Interviewer: The target is an anti-sigma-factor antagonist (STAS) domain protein from Sphingobacteriaceae: MIEITTHQNYYIAKIKFAEANMEQSDLFKQEIINELDSGHTHILISFENVNYIDSSFLGALVTSLKHAMAMGGDIAVYGLNENISQLFELIRMNKVFKVFKDLPGSYQAGWIA

The starting antibody Fv, numbered sequentially along each chain, is: VH: QVQLQESGPGLVKPSETLSLTCTVSGFPVSYRHNHWVRQAPGKGLEWLGVIKVLGIIIYNTPFTSRLTISVDTSKNQFSLKLSSVTAADTAVYYCARYGSGAGLHWGQGTLVTVSS VL: EIVLTQSPDFQSVTPKEKVTITCRASQSIGNVLHWYQQKPDQSPKLLIKHISQSLSGIPSRFSGSGSGTDFTLTINSLEAEDAATYYCQQNLGGTMTFGQGTKLEIK

A model of the two together, with the target as the first chain:
Amino acid sequence: MIEITTHQNYYIAKIKFAEANMEQSDLFKQEIINELDSGHTHILISFENVNYIDSSFLGALVTSLKHAMAMGGDIAVYGLNENISQLFELIRMNKVFKVFKDLPGSYQAGWIA
Amino acid sequence: QVQLQESGPGLVKPSETLSLTCTVSGFPVSYRHNHWVRQAPGKGLEWLGVIKVLGIIIYNTPFTSRLTISVDTSKNQFSLKLSSVTAADTAVYYCARYGSGAGLHWGQGTLVTVSS
Amino acid sequence: EIVLTQSPDFQSVTPKEKVTITCRASQSIGNVLHWYQQKPDQSPKLLIKHISQSLSGIPSRFSGSGSGTDFTLTINSLEAEDAATYYCQQNLGGTMTFGQGTKLEIK
Repeated sequence: MIEITTHQNYYIAKIKFAEANMEQSDLFKQEIINELDSGHTHILISFENVNYIDSSFLGALVTSLKHAMAMGGDIAVYGLNENISQLFELIRMNKVFKVFKDLPGSYQAGWIA
Repeated sequence: QVQLQESGPGLVKPSETLSLTCTVSGFPVSYRHNHWVRQAPGKGLEWLGVIKVLGIIIYNTPFTSRLTISVDTSKNQFSLKLSSVTAADTAVYYCARYGSGAGLHWGQGTLVTVSS
Repeated sequence: EIVLTQSPDFQSVTPKEKVTITCRASQSIGNVLHWYQQKPDQSPKLLIKHISQSLSGIPSRFSGSGSGTDFTLTINSLEAEDAATYYCQQNLGGTMTFGQGTKLEIK
């Protein structure tokens, strides 16, 4: 399940499941793409509840990012645990996504258009 | 090509339940968020609510006690029920969904008149 | 609830003139402000998305601008076919509201 909320003009998708795997990837992608198409061009995704991510879910993230960029937007992530953060660095996913440690404190970080 | 078509009775008596169905063709109904919007004659557009891909439903606040939105994936339809209608509920009712690029794709709309 | 207030409610205009329609939000809404055109007996049609982004198939005479709470739709060199009602719409947080509409008529 994904919880959608807003905070200081950030549009936030909070992942509520602990394992971001193939079972979850298609529905996650569809939800994010629908939020983008609904006019939310910049989405922060919270991984605070996520303990594990597999290649299928990473693919869904990348597909979602490509969709956002095609419409002039972006997707960023926050709340990665240490293991997932190290995985992102190993496979250079931190070069693909903006990665924040926690929810960014400033609306003026230059990320929202 | 995605098509949205509203159907239902054009006349509903006061105090009864208005019931409409939107038939979706071209894609599965569960593939997109599905909205209901209405427009009273000569008035502006009023959002009623949405049923999302994951089944979350959000109603516009004035309608939370009277409005039910549901989906039937086997018929590729989503529906609206508005209870306890009055003349103020006379309107053209649209189903709508976002397409690529943030634009709403609208059905043709169906006029529902609330009258004795 | 976010309220969108349009101005003017109605305007009678001469072809080829510039028309400006304003939309004011009751609070800041970021870039999730969109403009629709509705002709009689038709569904609304998206003209401008995200304040100022143009769309394929929409004449270049339509443009949008603004930020924060104040937004503008501009029609440069009005055509007779532009007689319609225009709505601003916001969808911050996954819900939506519409402005009350601005009706343009041709003199």

Designer: Every structure and outcome here is predicted by a model, not measured in an experiment.

Interviewer: I'm tempted to drop heavy-chain Ser100 to Asp from the panel. Would I miss a better binder?

Designer: Yes, it is predicted to bind better and becomes the template. Serine grazes target Asp37, while aspartate has no steady partner, so local contacts don't explain the gain. It may come from elsewhere: heavy-chain Tyr31 gains a hydrogen bond to target Asp26, and heavy-chain His33 and Val53 settle against target Glu31 and Gln30, respectively.

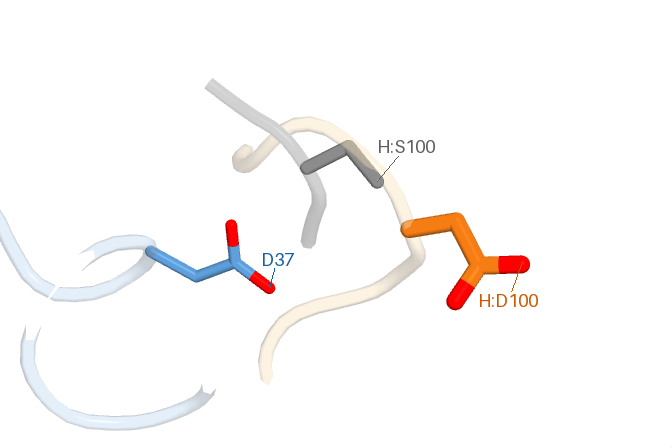
Heavy-chain Ser100 to Asp, with the old side chain gray, the new one orange and target Asp37 blue. Here and below, any dashes link polar atoms that lie close in one sampled model; some don't hold up in repeat predictions, and the text doesn't count them.

Interviewer: Where does heavy-chain Val53 to Ile with heavy-chain Ile56 to Glu land relative to the template?

Designer: Far below it, with no reliably predicted pose. Val53 fits against target Gln30, Glu31 and Asn34, and Ile56 brushes target Ile2. Extra bulk against the helix or a charge beside a hydrophobic residue could be responsible.

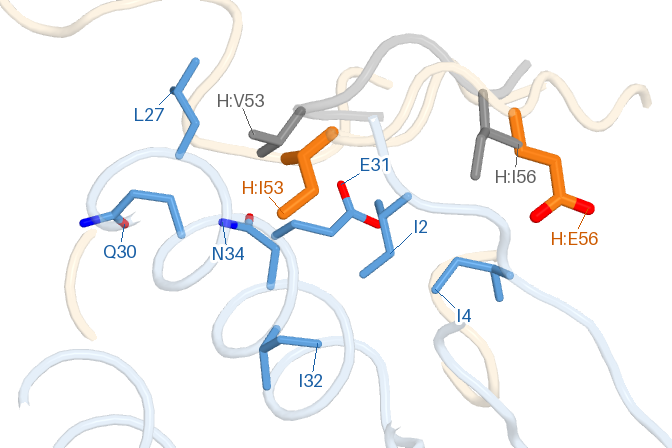
Heavy-chain Val53 to Ile and Ile56 to Glu, overlaid on the earlier pose near target Ile2, Gln30, Glu31 and Asn34.

Interviewer: Does heavy-chain Leu54 to Phe strengthen binding?

Designer: No, predicted binding gets much weaker, and the mutant cannot be placed with confidence. Leucine nestles against target Ile2, Leu27 and Glu31, its backbone hydrogen-bonding to Glu31. A rigid ring may fit that spot poorly.

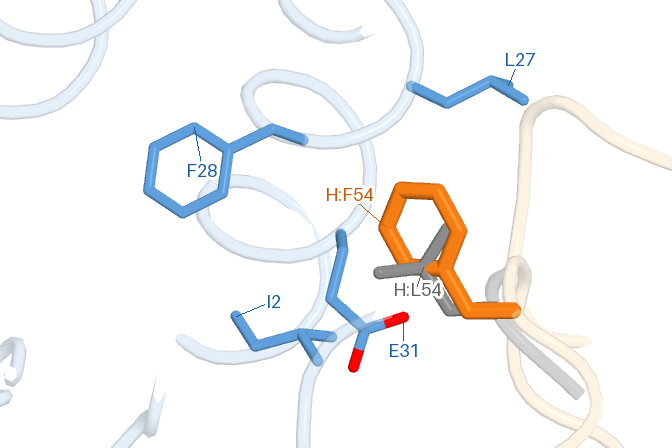
Heavy-chain Leu54 to Phe, overlaid on the earlier pose near target Ile2, Leu27, Phe28 and Glu31.

Interviewer: Does light-chain Gly94 to Thr undermine what the template does well?

Designer: No, it builds on it in the predictions and is carried forward. A glancing contact with target His40 gives way to one with target Thr6, which explains little. Threonine may steady the loop, being less flexible than glycine.

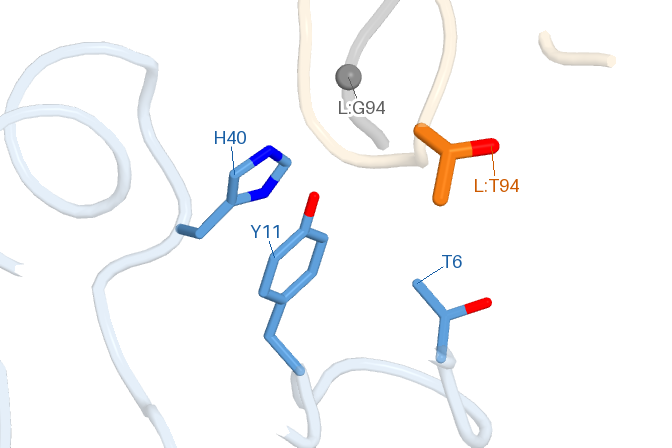
Light-chain Gly94 to Thr near target Thr6, Tyr11 and His40.

Interviewer: Would dropping heavy-chain Gly101 to Ser mean missing a better binder?

Designer: No, it is expected to bind about the same, so the template stays. Glycine only skims target Asp37, and serine finds no lasting partner.

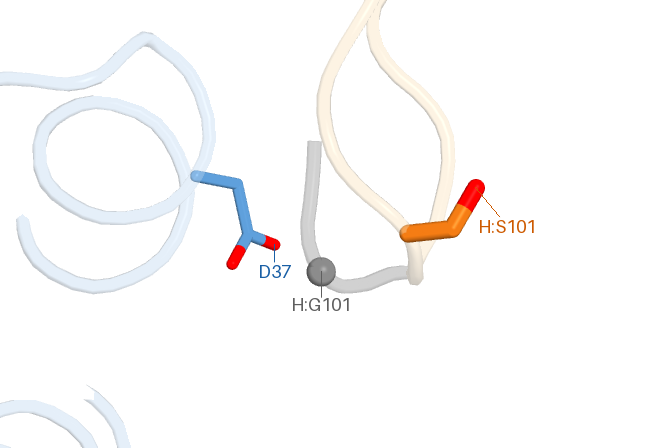
Heavy-chain Gly101 to Ser near target Asp37.

Interviewer: Where does the heavy-chain Tyr98 to His mutant land?

Designer: Below the template in predicted binding. Both rings rest on target Ser38, and heavy-chain Ala102 gains a backbone hydrogen bond with target Asp37. But target Asn34 loses its hydrogen bond with heavy-chain Arg32 and its packing with heavy-chain Val53, which may outweigh that gain.

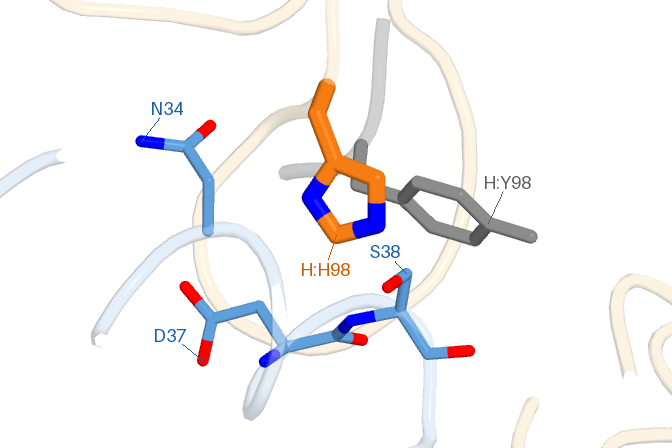
Heavy-chain Tyr98 to His near target Asn34, Asp37 and Ser38.

Interviewer: Does heavy-chain His33 to Phe strengthen binding?

Designer: Yes, modelled binding strengthens, making this the template. Both rings lie against target Glu31, Asn34 and Glu35, and the backbone hydrogen bond to Asn34 survives. Phenylalanine gives up histidine's hydrogen bond to Glu35, so a somewhat larger, nonpolar ring may simply fit this helix face better. Heavy-chain Asp100 also moves away from the like charge of target Asp37.

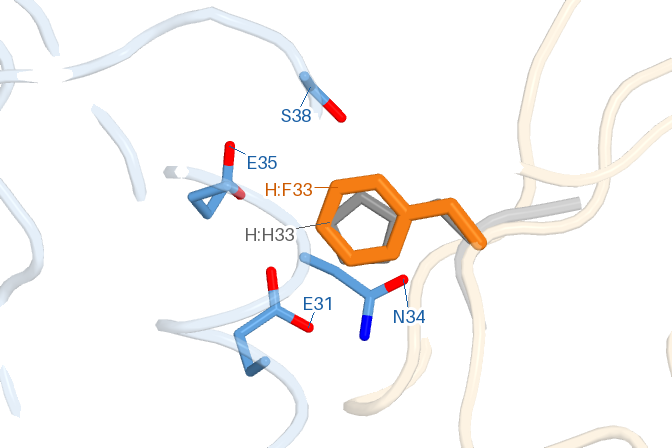
Heavy-chain His33 to Phe near target Glu31, Asn34, Glu35 and Ser38.

Interviewer: Do heavy-chain Ser30 to Asn and light-chain Val32 to Tyr together undermine the template?

Designer: No, they are predicted to improve on it, and both are kept. Asn30 brushes target Leu27, where serine had no stable contact. Tyr32 leans on target His40, plausibly a good partner for a ring, whereas valine met target Gly39. Light-chain His50 now hydrogen-bonds to that glycine's backbone, and heavy-chain Tyr98 packs against target Asp37, though heavy-chain Asp100 is near that acid again. Neither change can take sole credit.

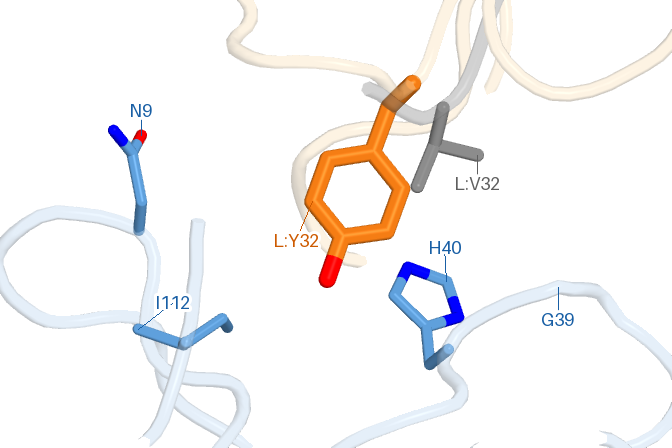
Light-chain Val32 to Tyr near target Gly39 and His40, with the old binder overlaid on the new pose.

Interviewer: Suppose I drop heavy-chain Leu54 to Phe on this template. Would I miss a better binder?

Designer: No, drop it; predicted binding declines. The ring keeps leucine's contacts with target Met1, Ile2, Leu27 and Glu31 and adds target Phe28. However, the backbone hydrogen bond to Glu31 disappears, as does the bond from heavy-chain Lys52 to target Tyr11. The added bulk may displace the loop.

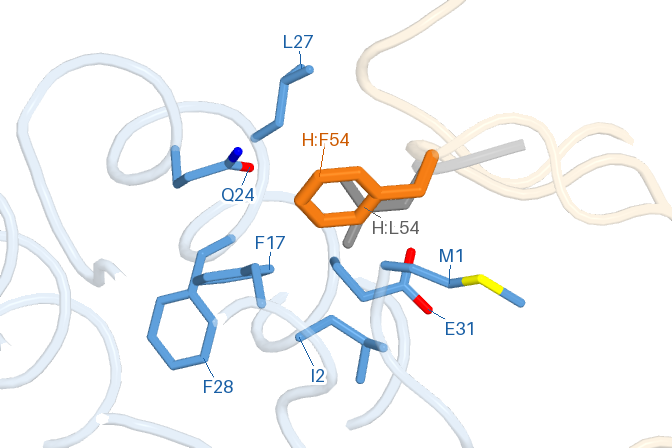
Heavy-chain Leu54 to Phe near target Met1, Ile2, Leu27, Phe28 and Glu31.

Interviewer: Where does heavy-chain Val53 to Ile land by itself?

Designer: Below the template, by prediction. It retains packing with target Leu27 and Gln30 and the backbone hydrogen bond to target Glu31, but trades packing against Glu31 for target Asn34. One extra carbon seems enough to disturb the fit.

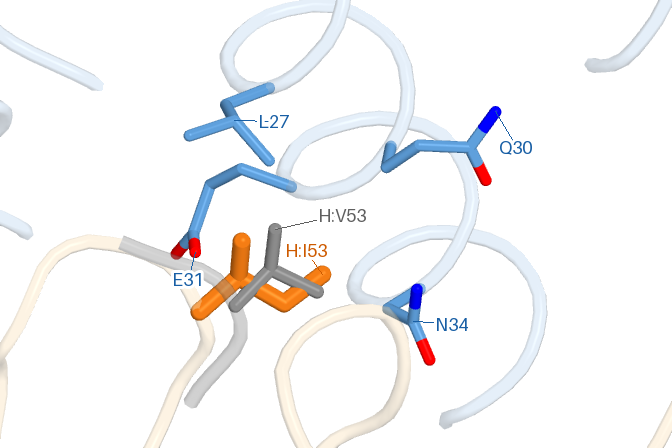
Heavy-chain Val53 to Ile near target Leu27, Gln30, Glu31 and Asn34.

Interviewer: Does heavy-chain Asn30 to Asp with light-chain Asn91 to Ser strengthen binding?

Designer: No, computed binding is far weaker. Ser91 keeps a backbone hydrogen bond to target His40 but loses asparagine's bond to the backbone of target Ser38, perhaps for lack of reach. Asp30 grazes target Gln30 instead of Leu27 and brings negative charge toward an acidic helix. Heavy-chain Tyr31 also lets go of target Asp26 and Leu27. New contacts elsewhere evidently don't compensate, and either change could be to blame.

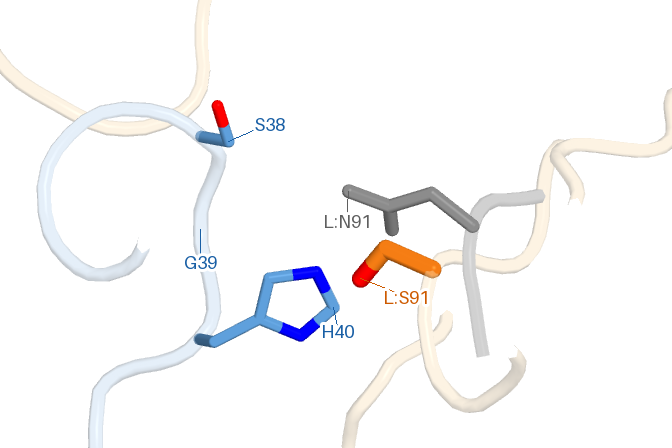
Light-chain Asn91 to Ser near target Ser38, Gly39 and His40.

Interviewer: Do heavy-chain Gly99 to Thr and light-chain Gly93 to Ser undermine the template?

Designer: Yes, together they weaken predicted binding. Thr99 skims target Asp37 as glycine did, while Ser93 keeps faint contacts with target Tyr11 and His40 but leaves Thr6. Heavy-chain Lys52 loses its hydrogen bond to target Tyr11, possibly because replacing one glycine or both shifts the loops.

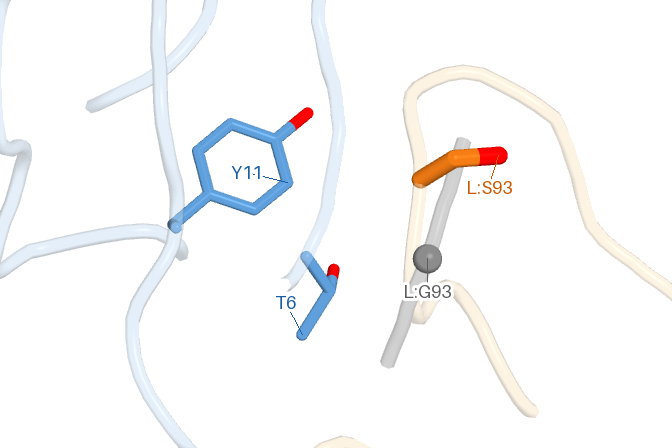
Light-chain Gly93 to Ser near target Thr6 and Tyr11.

Interviewer: Would skipping heavy-chain Phe33 to His with heavy-chain Leu54 to Phe cost me a better binder?

Designer: No, expected binding falls sharply. His33 regains its hydrogen bond to target Glu35 but stops packing against it. Phe54 again reaches target Phe28 and loses its backbone bond to target Glu31. Heavy-chain Val53 loses its own bond to Glu31, and heavy-chain Lys52 its bond to target Tyr11. Both substitutes fare worse in separate comparisons, so their costs probably combine.

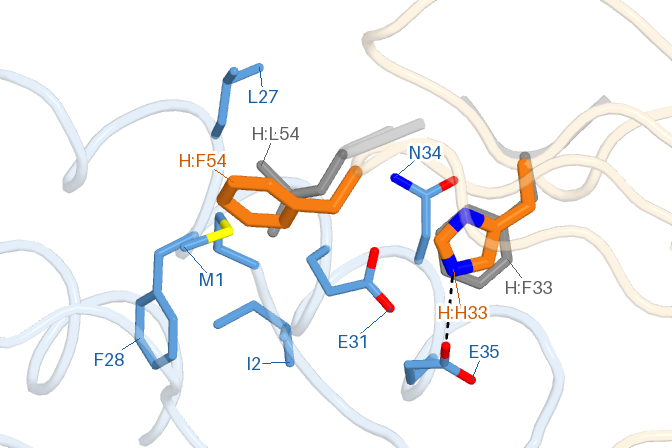
Heavy-chain Leu54 to Phe and Phe33 to His near target Ile2, Phe28, Glu31, Asn34 and Glu35.

Interviewer: Where does heavy-chain Phe33 to Trp land?

Designer: Far below the template, without a dependable predicted pose. Phenylalanine lies against target Glu31, Asn34 and Glu35, and tryptophan's double ring is probably too large for that space.

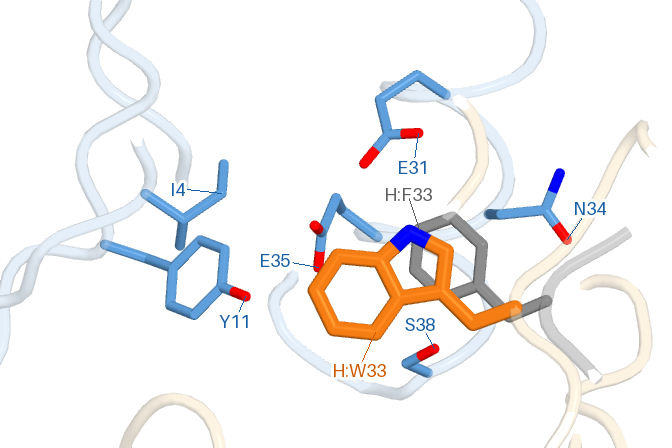
Heavy-chain Phe33 to Trp, overlaid on the earlier pose near target Glu31, Asn34 and Glu35.

Interviewer: Does heavy-chain Gly101 to Phe strengthen binding?

Designer: No, predicted binding stays about the same, and glycine remains. The ring swaps a faint contact with target Asp37 for packing against target His67 and Met71. Since serine is also neutral here, this position seems to contribute little.

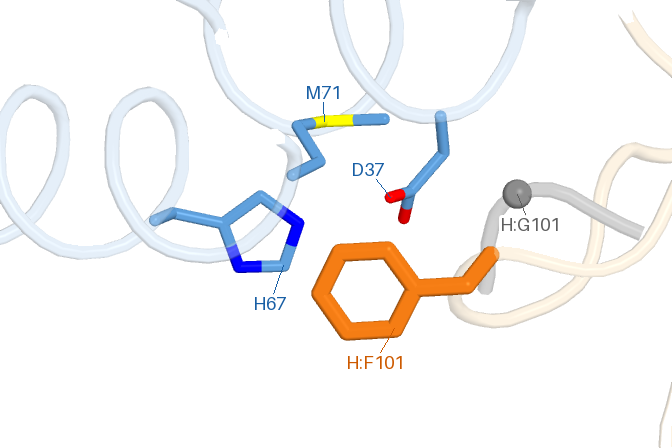
Heavy-chain Gly101 to Phe near target Asp37, His67 and Met71.

Interviewer: Which design comes out best overall?

Designer: The one carrying heavy-chain Ser30 to Asn, His33 to Phe and Ser100 to Asp, plus light-chain Val32 to Tyr and Gly94 to Thr. It has a confidently modelled interface and is predicted to bind far better than the start: VH: QVQLQESGPGLVKPSETLSLTCTVSGFPVNYRFNHWVRQAPGKGLEWLGVIKVLGIIIYNTPFTSRLTISVDTSKNQFSLKLSSVTAADTAVYYCARYGDGAGLHWGQGTLVTVSS VL: EIVLTQSPDFQSVTPKEKVTITCRASQSIGNYLHWYQQKPDQSPKLLIKHISQSLSGIPSRFSGSGSGTDFTLTINSLEAEDAATYYCQQNLGTTMTFGQGTKLEIK

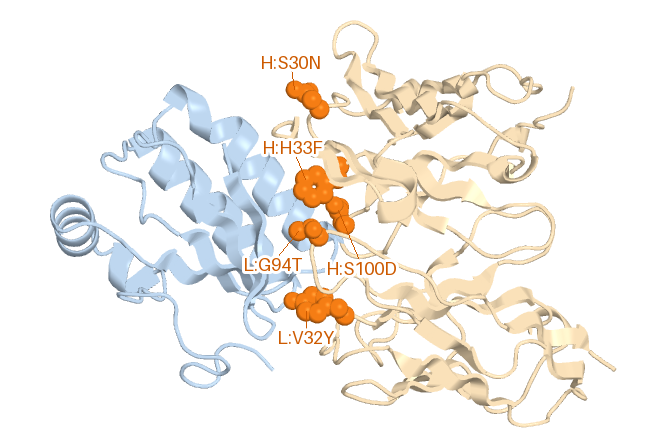
The final complex, with the target pale blue, the binder pale orange and side chains that differ from the start as orange spheres.

Interviewer: What does this target want from a binder?

Designer: The predictions favor closely sized nonpolar side chains against the target helix around Glu31: on the heavy chain, a single phenyl ring at 33, valine at 53 and leucine at 54, each also making a backbone hydrogen bond. Polar anchors flank them, with heavy-chain Tyr31 bonding to target Asp26, and heavy-chain Lys52 bonding to target Tyr11 and forming a salt bridge with target Glu35.

Along target Asp37 to His40, they favor tyrosine at heavy-chain 98 and, on evidence from paired changes only, tyrosine at light-chain 32 and asparagine at light-chain 91. Light-chain Thr94, which ends up against target Ile4, also helps, as does heavy-chain Asp100 despite the nearby like charge.

They disfavor extra bulk at heavy-chain 53 and 54, tryptophan at heavy-chain 33, and histidine at heavy-chain 33 or 98. Less certainly, they disfavor acids at heavy-chain 30 and 56 and replacing the glycines at heavy-chain 99 and light-chain 93. Preserving the fit and the surrounding hydrogen bonds appears to matter more than touching more of the target.